The nanobody covers a patch of the redox-active protein YtxJ from Gemmatimonadota, made of a largely nonpolar loop, the start of the helix that follows it, and a second loop bearing a histidine and a phenylalanine. Structures and outcomes alike are computed here, not measured in an assay.

Target sequence: MLRISSEADVDSALSQPLAILYKHSPICPTSGMAYEEMRSLHHLHGDVPVYVVDVVQARPLSRYIAERAGVVHASPQAIILRAGIPAWHASHFDIRAEVIARRLTLLKAETKVQEDSA

Starting nanobody: QVQLVESGGGLVQAGGSLRLSCAASGRGVSIDAMGWFRQAPGKERDIVAAILWRSGSTYYADSVKGRFTISRDNAKNTVYLQMNSLKPEDTAVYYCNALYKDDDTGEYVISWGQGTQVTVSS

Predicted structure:
Amino acid sequence: MLRISSEADVDSALSQPLAILYKHSPICPTSGMAYEEMRSLHHLHGDVPVYVVDVVQARPLSRYIAERAGVVHASPQAIILRAGIPAWHASHFDIRAEVIARRLTLLKAETKVQEDSA
Amino acid sequence: QVQLVESGGGLVQAGGSLRLSCAASGRGVSIDAMGWFRQAPGKERDIVAAILWRSGSTYYADSVKGRFTISRDNAKNTVYLQMNSLKPEDTAVYYCNALYKDDDTGEYVISWGQGTQVTVSS
Repeated sequence: MLRISSEADVDSALSQPLAILYKHSPICPTSGMAYEEMRSLHHLHGDVPVYVVDVVQARPLSRYIAERAGVVHASPQAIILRAGIPAWHASHFDIRAEVIARRLTLLKAETKVQEDSA
Repeated sequence: QVQLVESGGGLVQAGGSLRLSCAASGRGVSIDAMGWFRQAPGKERDIVAAILWRSGSTYYADSVKGRFTISRDNAKNTVYLQMNSLKPEDTAVYYCNALYKDDDTGEYVISWGQGTQVTVSS
């Protein structure tokens, strides 16, 4: 998983065909479990980059993400981005590796069907 | 608002044990999760352990796995941290927090306790 600290890093995430932005909150009691879910997800879908921001240390960057992605801020929060557009998001104990993995599988299948049809 | 009262800190020799308690109180309290955090001088506050209130699922930082045990008493809205095989590196102020939804806004809120000092001497 890739730690980010700049707006350029966020813009790089937004340029990916499929990526996850994960806002980590080191002070939330659900964050340890959420982080483990994100690690498990990344192990299952290693081809999808996971970008991690620490919202306590990088609050302006966290606000930038909310503005650019168009998703209301929460932390911990995971956002699936498809060509820079939010396709799914969740916070706290709704951050589940199994749920996100299923979403990624569906999004990958949609992209493949689109490409095959063209 | 949720109020949290911590107890059980103190001075202990390396290899010893301590049990921390954190009692939650407040009107309309529906706690979703509670956690233990610690902060050593000059360091950031780090998670130690957490428990999801409804399921009882637990989380431990790698540095404490096998030595610390988090548990809860639902009837008392209380979380405990049993700390065994204590090391000088465990010396810190230990904080309890709770995650819950605010009855008025429906938003998630984190409330913190005052902290309790744990000192492990060699």

Numbering is sequential along each chain and follows no antibody scheme. At the outset, binder Ala33, Phe37, Ala50, Asn97, Leu99, Ile110 and Trp112 surround the target's Ile27–Cys28–Pro29 loop. Binder Leu52 and Tyr59 rest on the helix, while Asp32, Leu99 and Tyr108 meet the target's His92–Phe93 loop. All mutations are in the binder, and each variant is built on the running best and compared with it.

## Variant 1: Leu52Met and Asn97Thr

According to the structural model, Leu52Met with Asn97Thr decreases binding. In the starting design, Leu52 in CDR2 lies against target Met33, and Asn97 in CDR3 touches target Pro29 and hydrogen-bonds to the backbone of Ile27. Methionine stays nonpolar, whereas the shorter threonine may not reach that backbone. The variant cannot be placed reliably, so its own contacts are unknown.

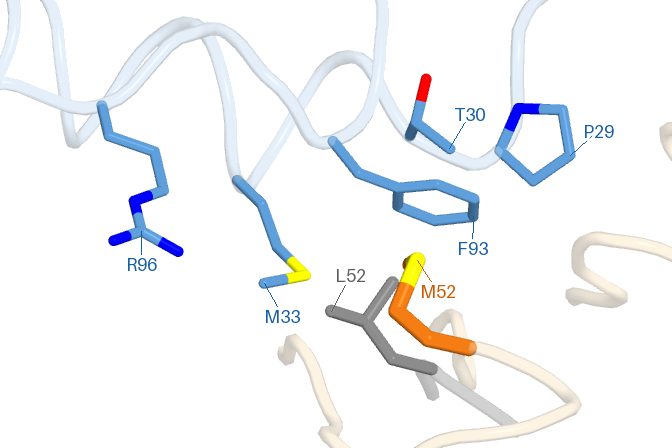
Leu52Met near target Met33 and Phe93, with the old side chain in gray, the new one in orange and target residues in blue. Each close-up shows one of several predicted models, with close polar atoms joined by dashes; the text follows the consensus of the predictions, so the two can differ.

## Variant 2: Asn97Ile and Ile110Met

The predicted effect of Asn97Ile and Ile110Met is unfavorable for binding. Isoleucine has no side-chain group to make Asn97's hydrogen bond, and methionine puts a longer, more flexible chain where CDR3 Ile110 meets target Cys28. Either could unsettle the fit around this loop, and no dependable pose emerges.

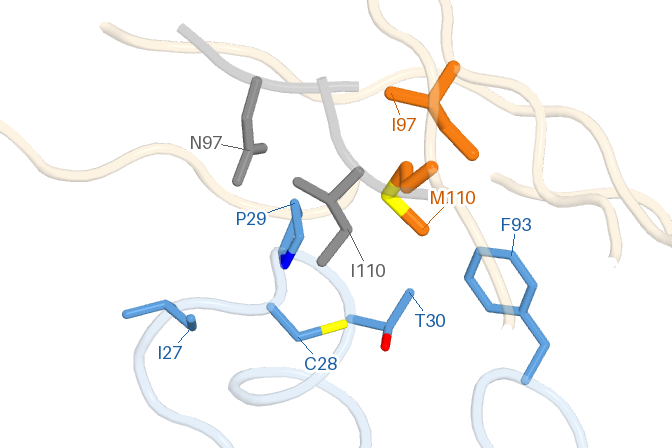
Asn97Ile and Ile110Met beside target Ile27, Cys28 and Pro29.

## Variant 3: Tyr59His and Asn97Met

With Tyr59His and Asn97Met, the modelled complex seems more loosely bound. Tyr59 in CDR2 spreads its ring over Gly32, Met33 and Glu36 of the target helix, a surface that the smaller, more polar histidine may cover less well. Methionine also gives up the amide at 97. The binder's position becomes uncertain.

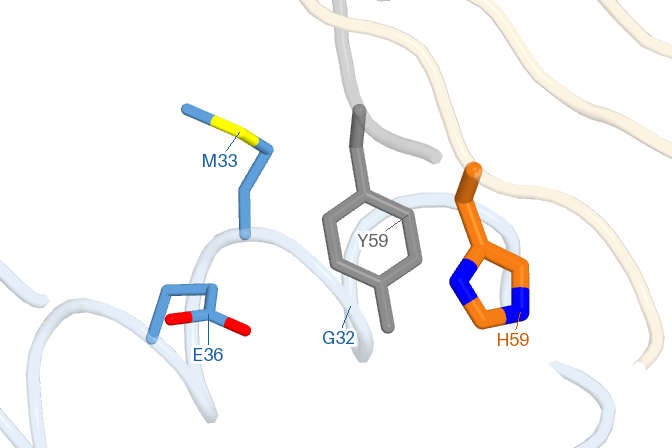
Tyr59His beside target Gly32, Met33 and Glu36.

## Variant 4: Ser30Arg and Leu99Asp

The model indicates that Ser30Arg with Leu99Asp weakens binding, and it offers no firm pose. Ser30 in CDR1 has no lasting contact with the target, but Leu99 in CDR3 nestles among target Cys28, Pro29 and His92. Burying a carboxylate there would be costly, which makes aspartate the likelier culprit, though it is not tested alone.

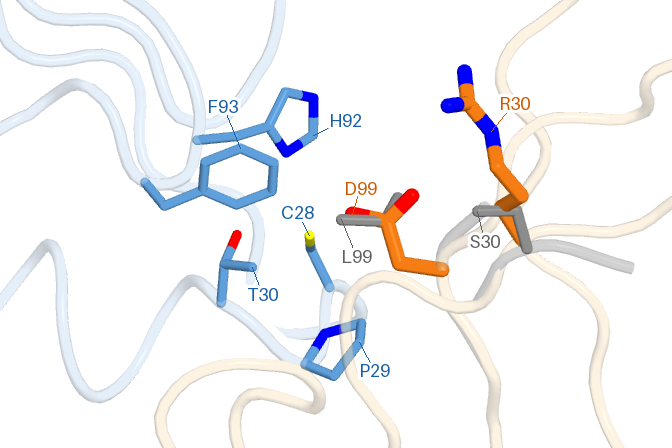
Ser30Arg and Leu99Asp laid onto the earlier design's pose, with target Cys28, Pro29 and His92.

## Variant 5: Asp102Tyr and Asp103Pro

Asp102Tyr and Asp103Pro are about neutral for predicted binding. Neither CDR3 position keeps up contact with the target, before or after, which probably explains why removing two negative charges matters so little. The starting design remains the running best.

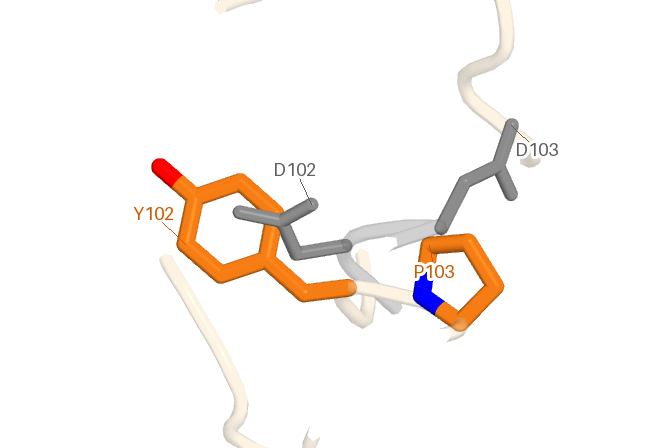
Asp102Tyr and Asp103Pro, with no target residue close enough to be drawn.

## Variant 6: Tyr108Phe and Ile110Pro

With Tyr108Phe and Ile110Pro, the complex seems less tightly held in the prediction. Tyr108 in CDR3 leans on target His92 and Phe93, and phenylalanine keeps the ring while dropping the hydroxyl. Proline is the more drastic change, since it removes a backbone NH and may distort CDR3 near target Cys28. There is no trustworthy pose to check this against.

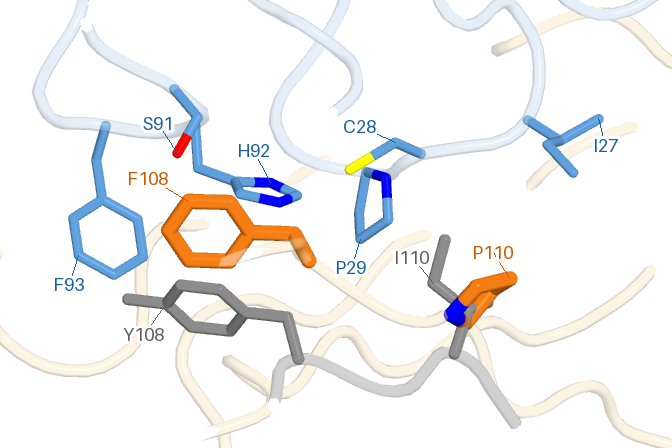
Tyr108Phe and Ile110Pro laid onto the earlier design's pose, with target Cys28, His92 and Phe93.

## Variant 7: Asp32Leu and Leu99Phe

According to the model, Asp32Leu with Leu99Phe leaves binding about the same. Leucine at CDR1 position 32 touches target Phe93, as aspartate does. Phe99 retains target Cys28, Pro29 and His92 and also reaches Thr30, but binder Tyr108 comes away from His92 and Phe93. Gain and loss may cancel, and the pair is not carried forward.

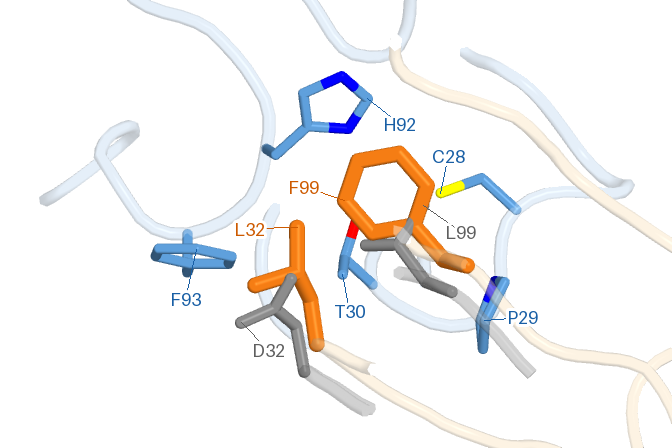
Asp32Leu and Leu99Phe with target Pro29, Thr30, His92 and Phe93.

## Variant 8: Gly35Asn and Ile110Leu

The computed effect of Gly35Asn and Ile110Leu on binding is unfavorable. Gly35 in CDR1 only grazes target Pro29, and adding a side chain may crowd the space that the proline occupies. Leucine keeps Ile110's size beside target Cys28 but shifts its branch point. The variant has no well-defined placement.

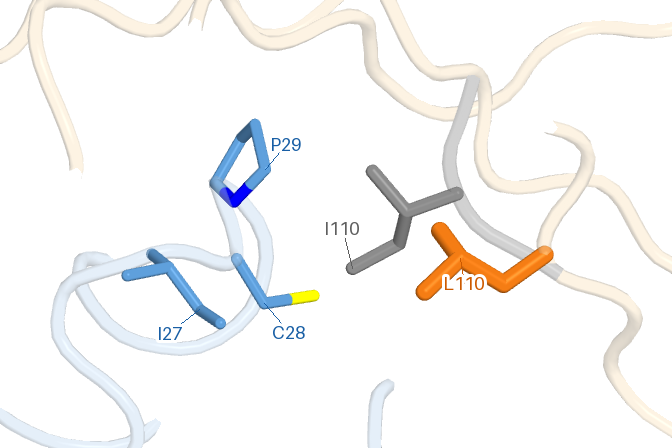
Ile110Leu beside target Ile27, Cys28 and Pro29.

## Variant 9: Leu52Arg and Ile110Ser

With Leu52Arg and Ile110Ser, the predicted complex seems looser. Both replace a nonpolar side chain with a polar one, at target Met33 and Cys28 respectively. Disturbing both contacts together may be too much for this design, but the pose is too uncertain to judge either mutation separately.

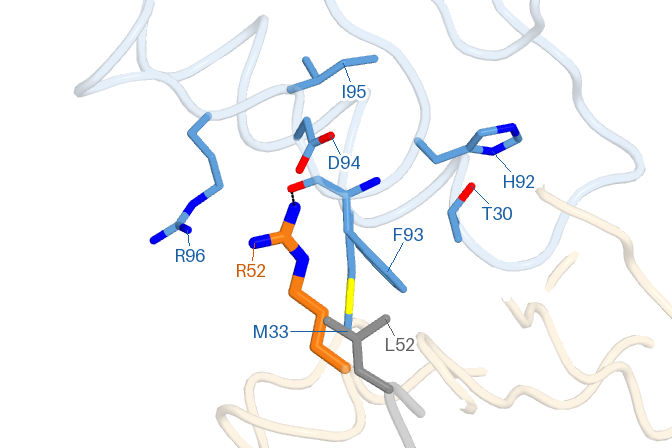
Leu52Arg near target Thr30, Met33, Phe93 and Asp94.

## Variant 10: Gly35Ser and Tyr59Leu

The structural model suggests that Gly35Ser with Tyr59Leu reduces binding, and it settles on no pose. Serine adds a little bulk near target Pro29. Leucine is nonpolar but lacks the flat face that Tyr59 lays over target Gly32, where the absence of a side chain lets a ring approach the helix closely.

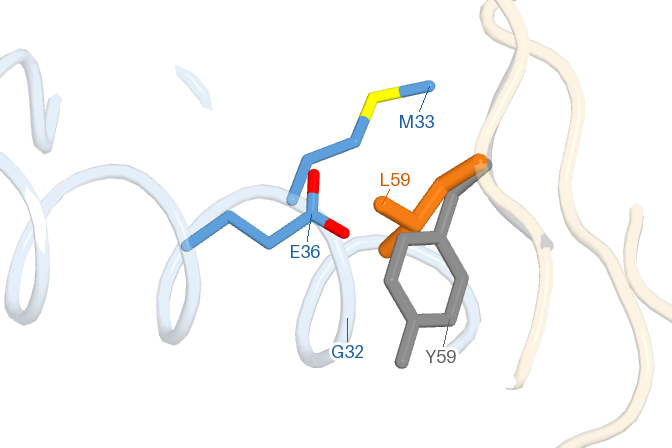
Tyr59Leu laid onto the earlier design's pose, with target Gly32, Met33 and Glu36.

## Variant 11: Leu52Met and Asn97Gly

Leu52Met and Asn97Gly come out as unfavorable for predicted binding, with the binder's placement in doubt. Glycine removes the whole side chain that meets target Ile27 and Pro29, probably leaving a gap. As in variant 1, methionine beside target Met33 accompanies a change at 97, so its own effect is unknown.

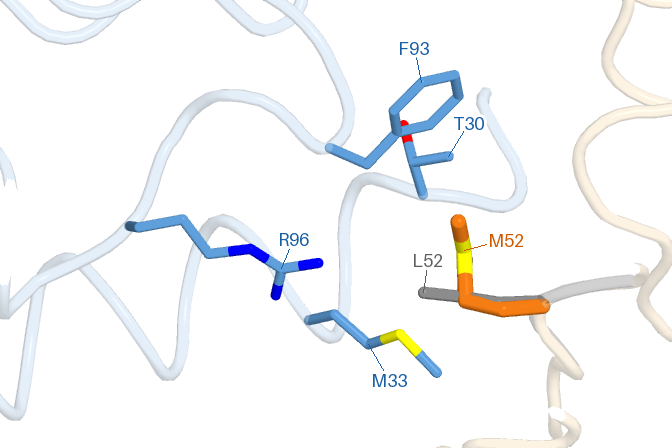
Leu52Met laid onto the earlier design's pose, with target Thr30, Met33 and Phe93.

## Variant 12: Asn97Tyr and Tyr108Phe

With Asn97Tyr and Tyr108Phe, the modelled complex seems more weakly bound and has no reliable pose. Tyrosine may be too large for Asn97's place against target Ile27 and Pro29. Losing the hydroxyl at 108, beside target His92 and Phe93, looks milder but cannot be ruled out as a cause.

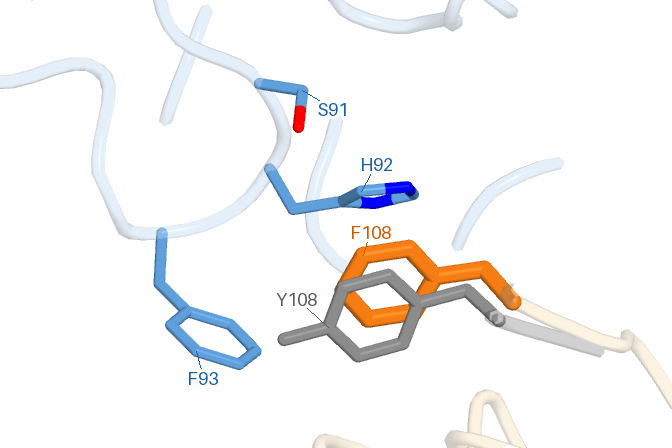
Tyr108Phe laid onto the earlier design's pose, with target Ser91, His92 and Phe93.

## Variant 13: Leu52Arg and Tyr59Phe

According to the structural model, Leu52Arg with Tyr59Phe increases binding. Phe59 covers target Gly32, Met33 and Glu36 just as tyrosine does, so the hydroxyl appears dispensable. Arg52 keeps target Met33 and extends to Phe93, plausibly because its long chain and flat guanidinium group suit an aromatic neighbor.

The interface also shifts. Binder Ala33 gains target Phe93 while Asp32 and Tyr108 lose their hold on it, and binder Phe37 leaves target Pro29. Since Leu52Arg also appears in variant 9, its value may depend on the accompanying mutation. Both changes enter the running best.

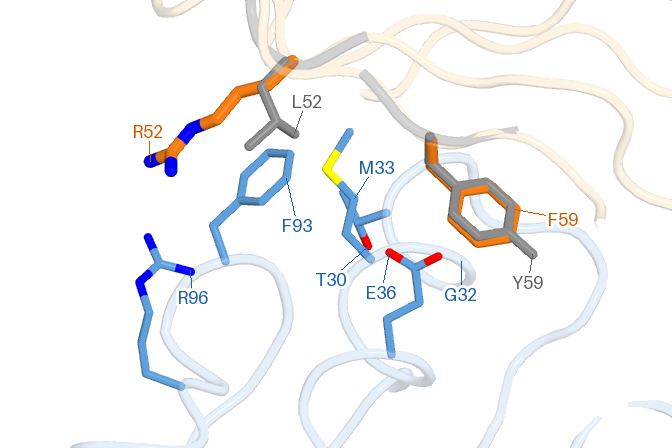
Leu52Arg and Tyr59Phe with target Gly32, Met33, Glu36 and Phe93.

## Variant 14: Asp32Tyr and Tyr100Glu

The predicted effect of Asp32Tyr and Tyr100Glu is strongly favorable for binding. Asp32 now only brushes target Phe93, whereas tyrosine sits against both Phe93 and Thr30, bridging the target's two loops. CDR3 position 100 makes no persistent target contact with either side chain. The new ring is therefore the likelier source of the gain, although an indirect effect of Glu100 is possible. Both mutations are carried forward.

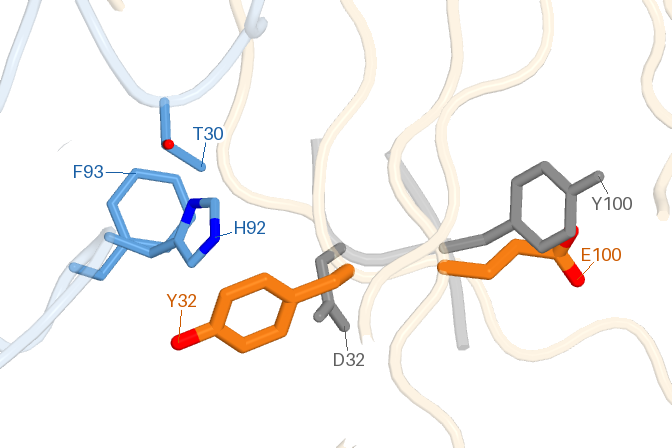
Asp32Tyr and Tyr100Glu with target Thr30, His92 and Phe93.

## Variant 15: Asn97Leu and Tyr108Asn

With Asn97Leu and Tyr108Asn, the predicted complex seems far more loosely bound. Leucine resembles asparagine in shape but cannot hydrogen-bond to the backbone of target Ile27, and asparagine at 108 takes away the ring resting on target His92. Both target loops may lose support at once, though the model gives no usable pose.

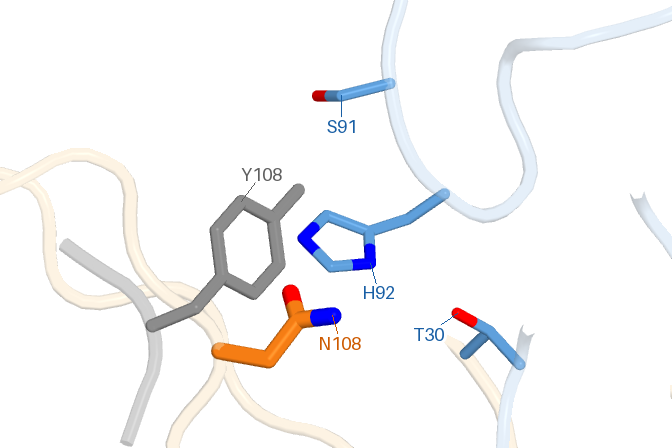
Tyr108Asn near target Thr30, Ser91 and His92.

## Variant 16: Phe59Asp and Leu99Tyr

The model indicates that Phe59Asp with Leu99Tyr sharply decreases binding, leaving the pose unresolved. Aspartate strips the ring from the target helix and brings a negative charge near target Glu36. Tyrosine adds bulk and a hydroxyl among target Cys28, Pro29 and His92. Phenylalanine is accommodated at 99 in variant 7, so a ring alone is an unlikely explanation.

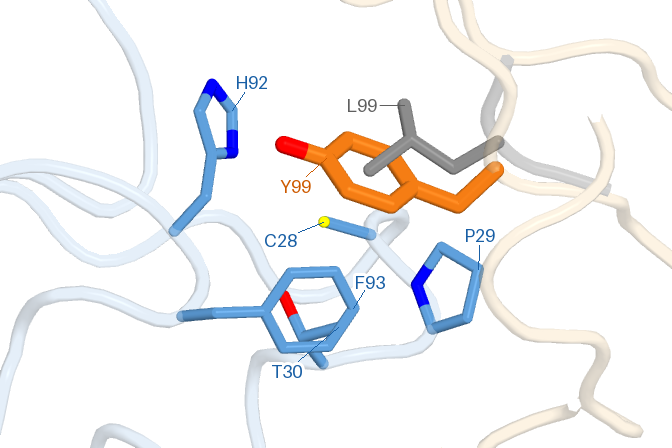
Leu99Tyr among target Cys28, Pro29, Thr30 and His92.

## Variant 17: Tyr32Glu and Ile110Trp

Tyr32Glu and Ile110Trp are highly unfavorable for computed binding. Glutamate replaces the ring on target Thr30 and Phe93 with a charged group, and tryptophan may overfill the space beside target Cys28. With no credible pose, the loss cannot be divided between them.

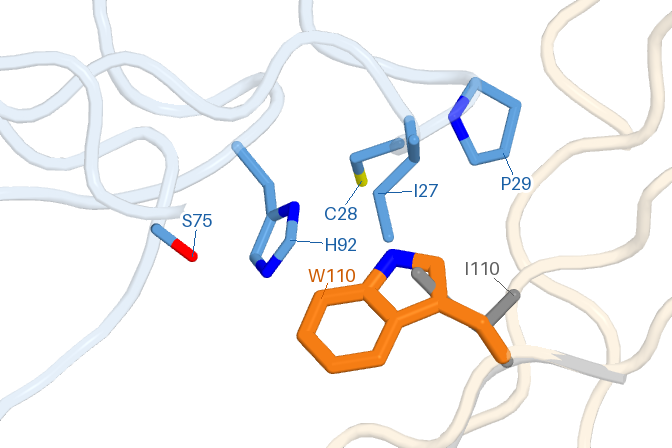
Ile110Trp laid onto the earlier design's pose, with target Ile27, Cys28 and Pro29.

## Variant 18: Val109Leu and Ile110Ser

With Val109Leu and Ile110Ser, the modelled complex seems more tightly bound. CDR3 position 109 has no steady contact with the target before or after. Ser110 lets go of target Cys28, which framework Phe37 picks up, and binder Asn97 loses its hydrogen bond to target Ile27.

These contacts do not readily explain the gain, though a smaller residue at 110 may let the target loop settle against the framework. Ile110Ser accompanies a loss in variant 9, so context evidently matters. Both mutations join the running best.

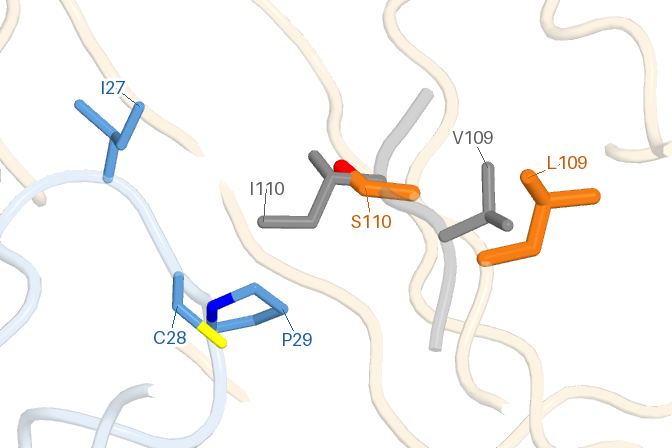
Val109Leu and Ile110Ser with target Ile27, Cys28 and Pro29.

## The resulting design

Variant 18 is the best design overall, with a confidently modelled interface and far better predicted binding than the start. It carries Asp32Tyr, Leu52Arg, Tyr59Phe, Tyr100Glu, Val109Leu and Ile110Ser.

Final nanobody: QVQLVESGGGLVQAGGSLRLSCAASGRGVSIYAMGWFRQAPGKERDIVAAIRWRSGSTFYADSVKGRFTISRDNAKNTVYLQMNSLKPEDTAVYYCNALEKDDDTGEYLSSWGQGTQVTVSS

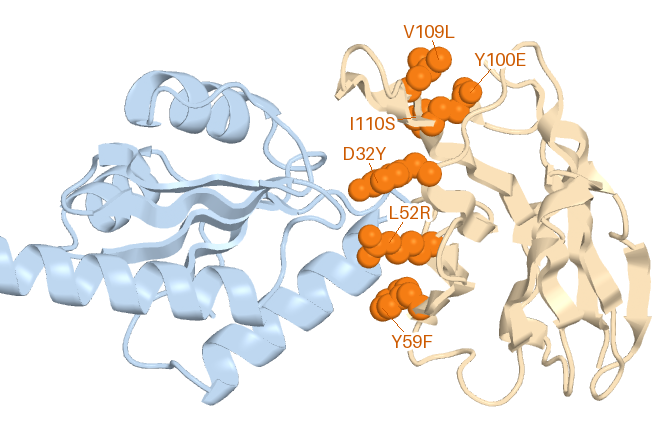
The whole final complex, with the target in pale blue, the binder in pale orange and the side chains that differ from the start as orange spheres.

## What the target wants

The predictions favor close, mostly nonpolar packing around the target's Ile27–Cys28–Pro29 loop. Binder Phe37 spans it, Trp112 covers Ile27, and Ala33, Ala50, Asn97 and Leu99 enclose Pro29. Asparagine is the safest choice at 97, since every variant replacing it fares worse. Its hydrogen bond is absent from the final design, so size and fit may matter more than that bond. Position 99 suits leucine and can accommodate phenylalanine.

On the target's second loop, the predictions favor an aromatic residue at binder position 32, reaching Thr30 and Phe93, with Arg52 and Ala33 also against Phe93 and Tyr108 against His92. On the helix, they favor phenylalanine or tyrosine at binder position 59, across Gly32, Met33 and Glu36. Position 110 need not touch the target, and serine serves there in the final setting.

The changes to avoid are those that accompany predicted losses: aspartate at 59 or 99, glutamate in place of Tyr32, histidine or leucine at 59, a side chain added at Gly35, and proline or tryptophan at 110. Every mutation is tested as part of a pair, so these preferences are inferences about individual positions.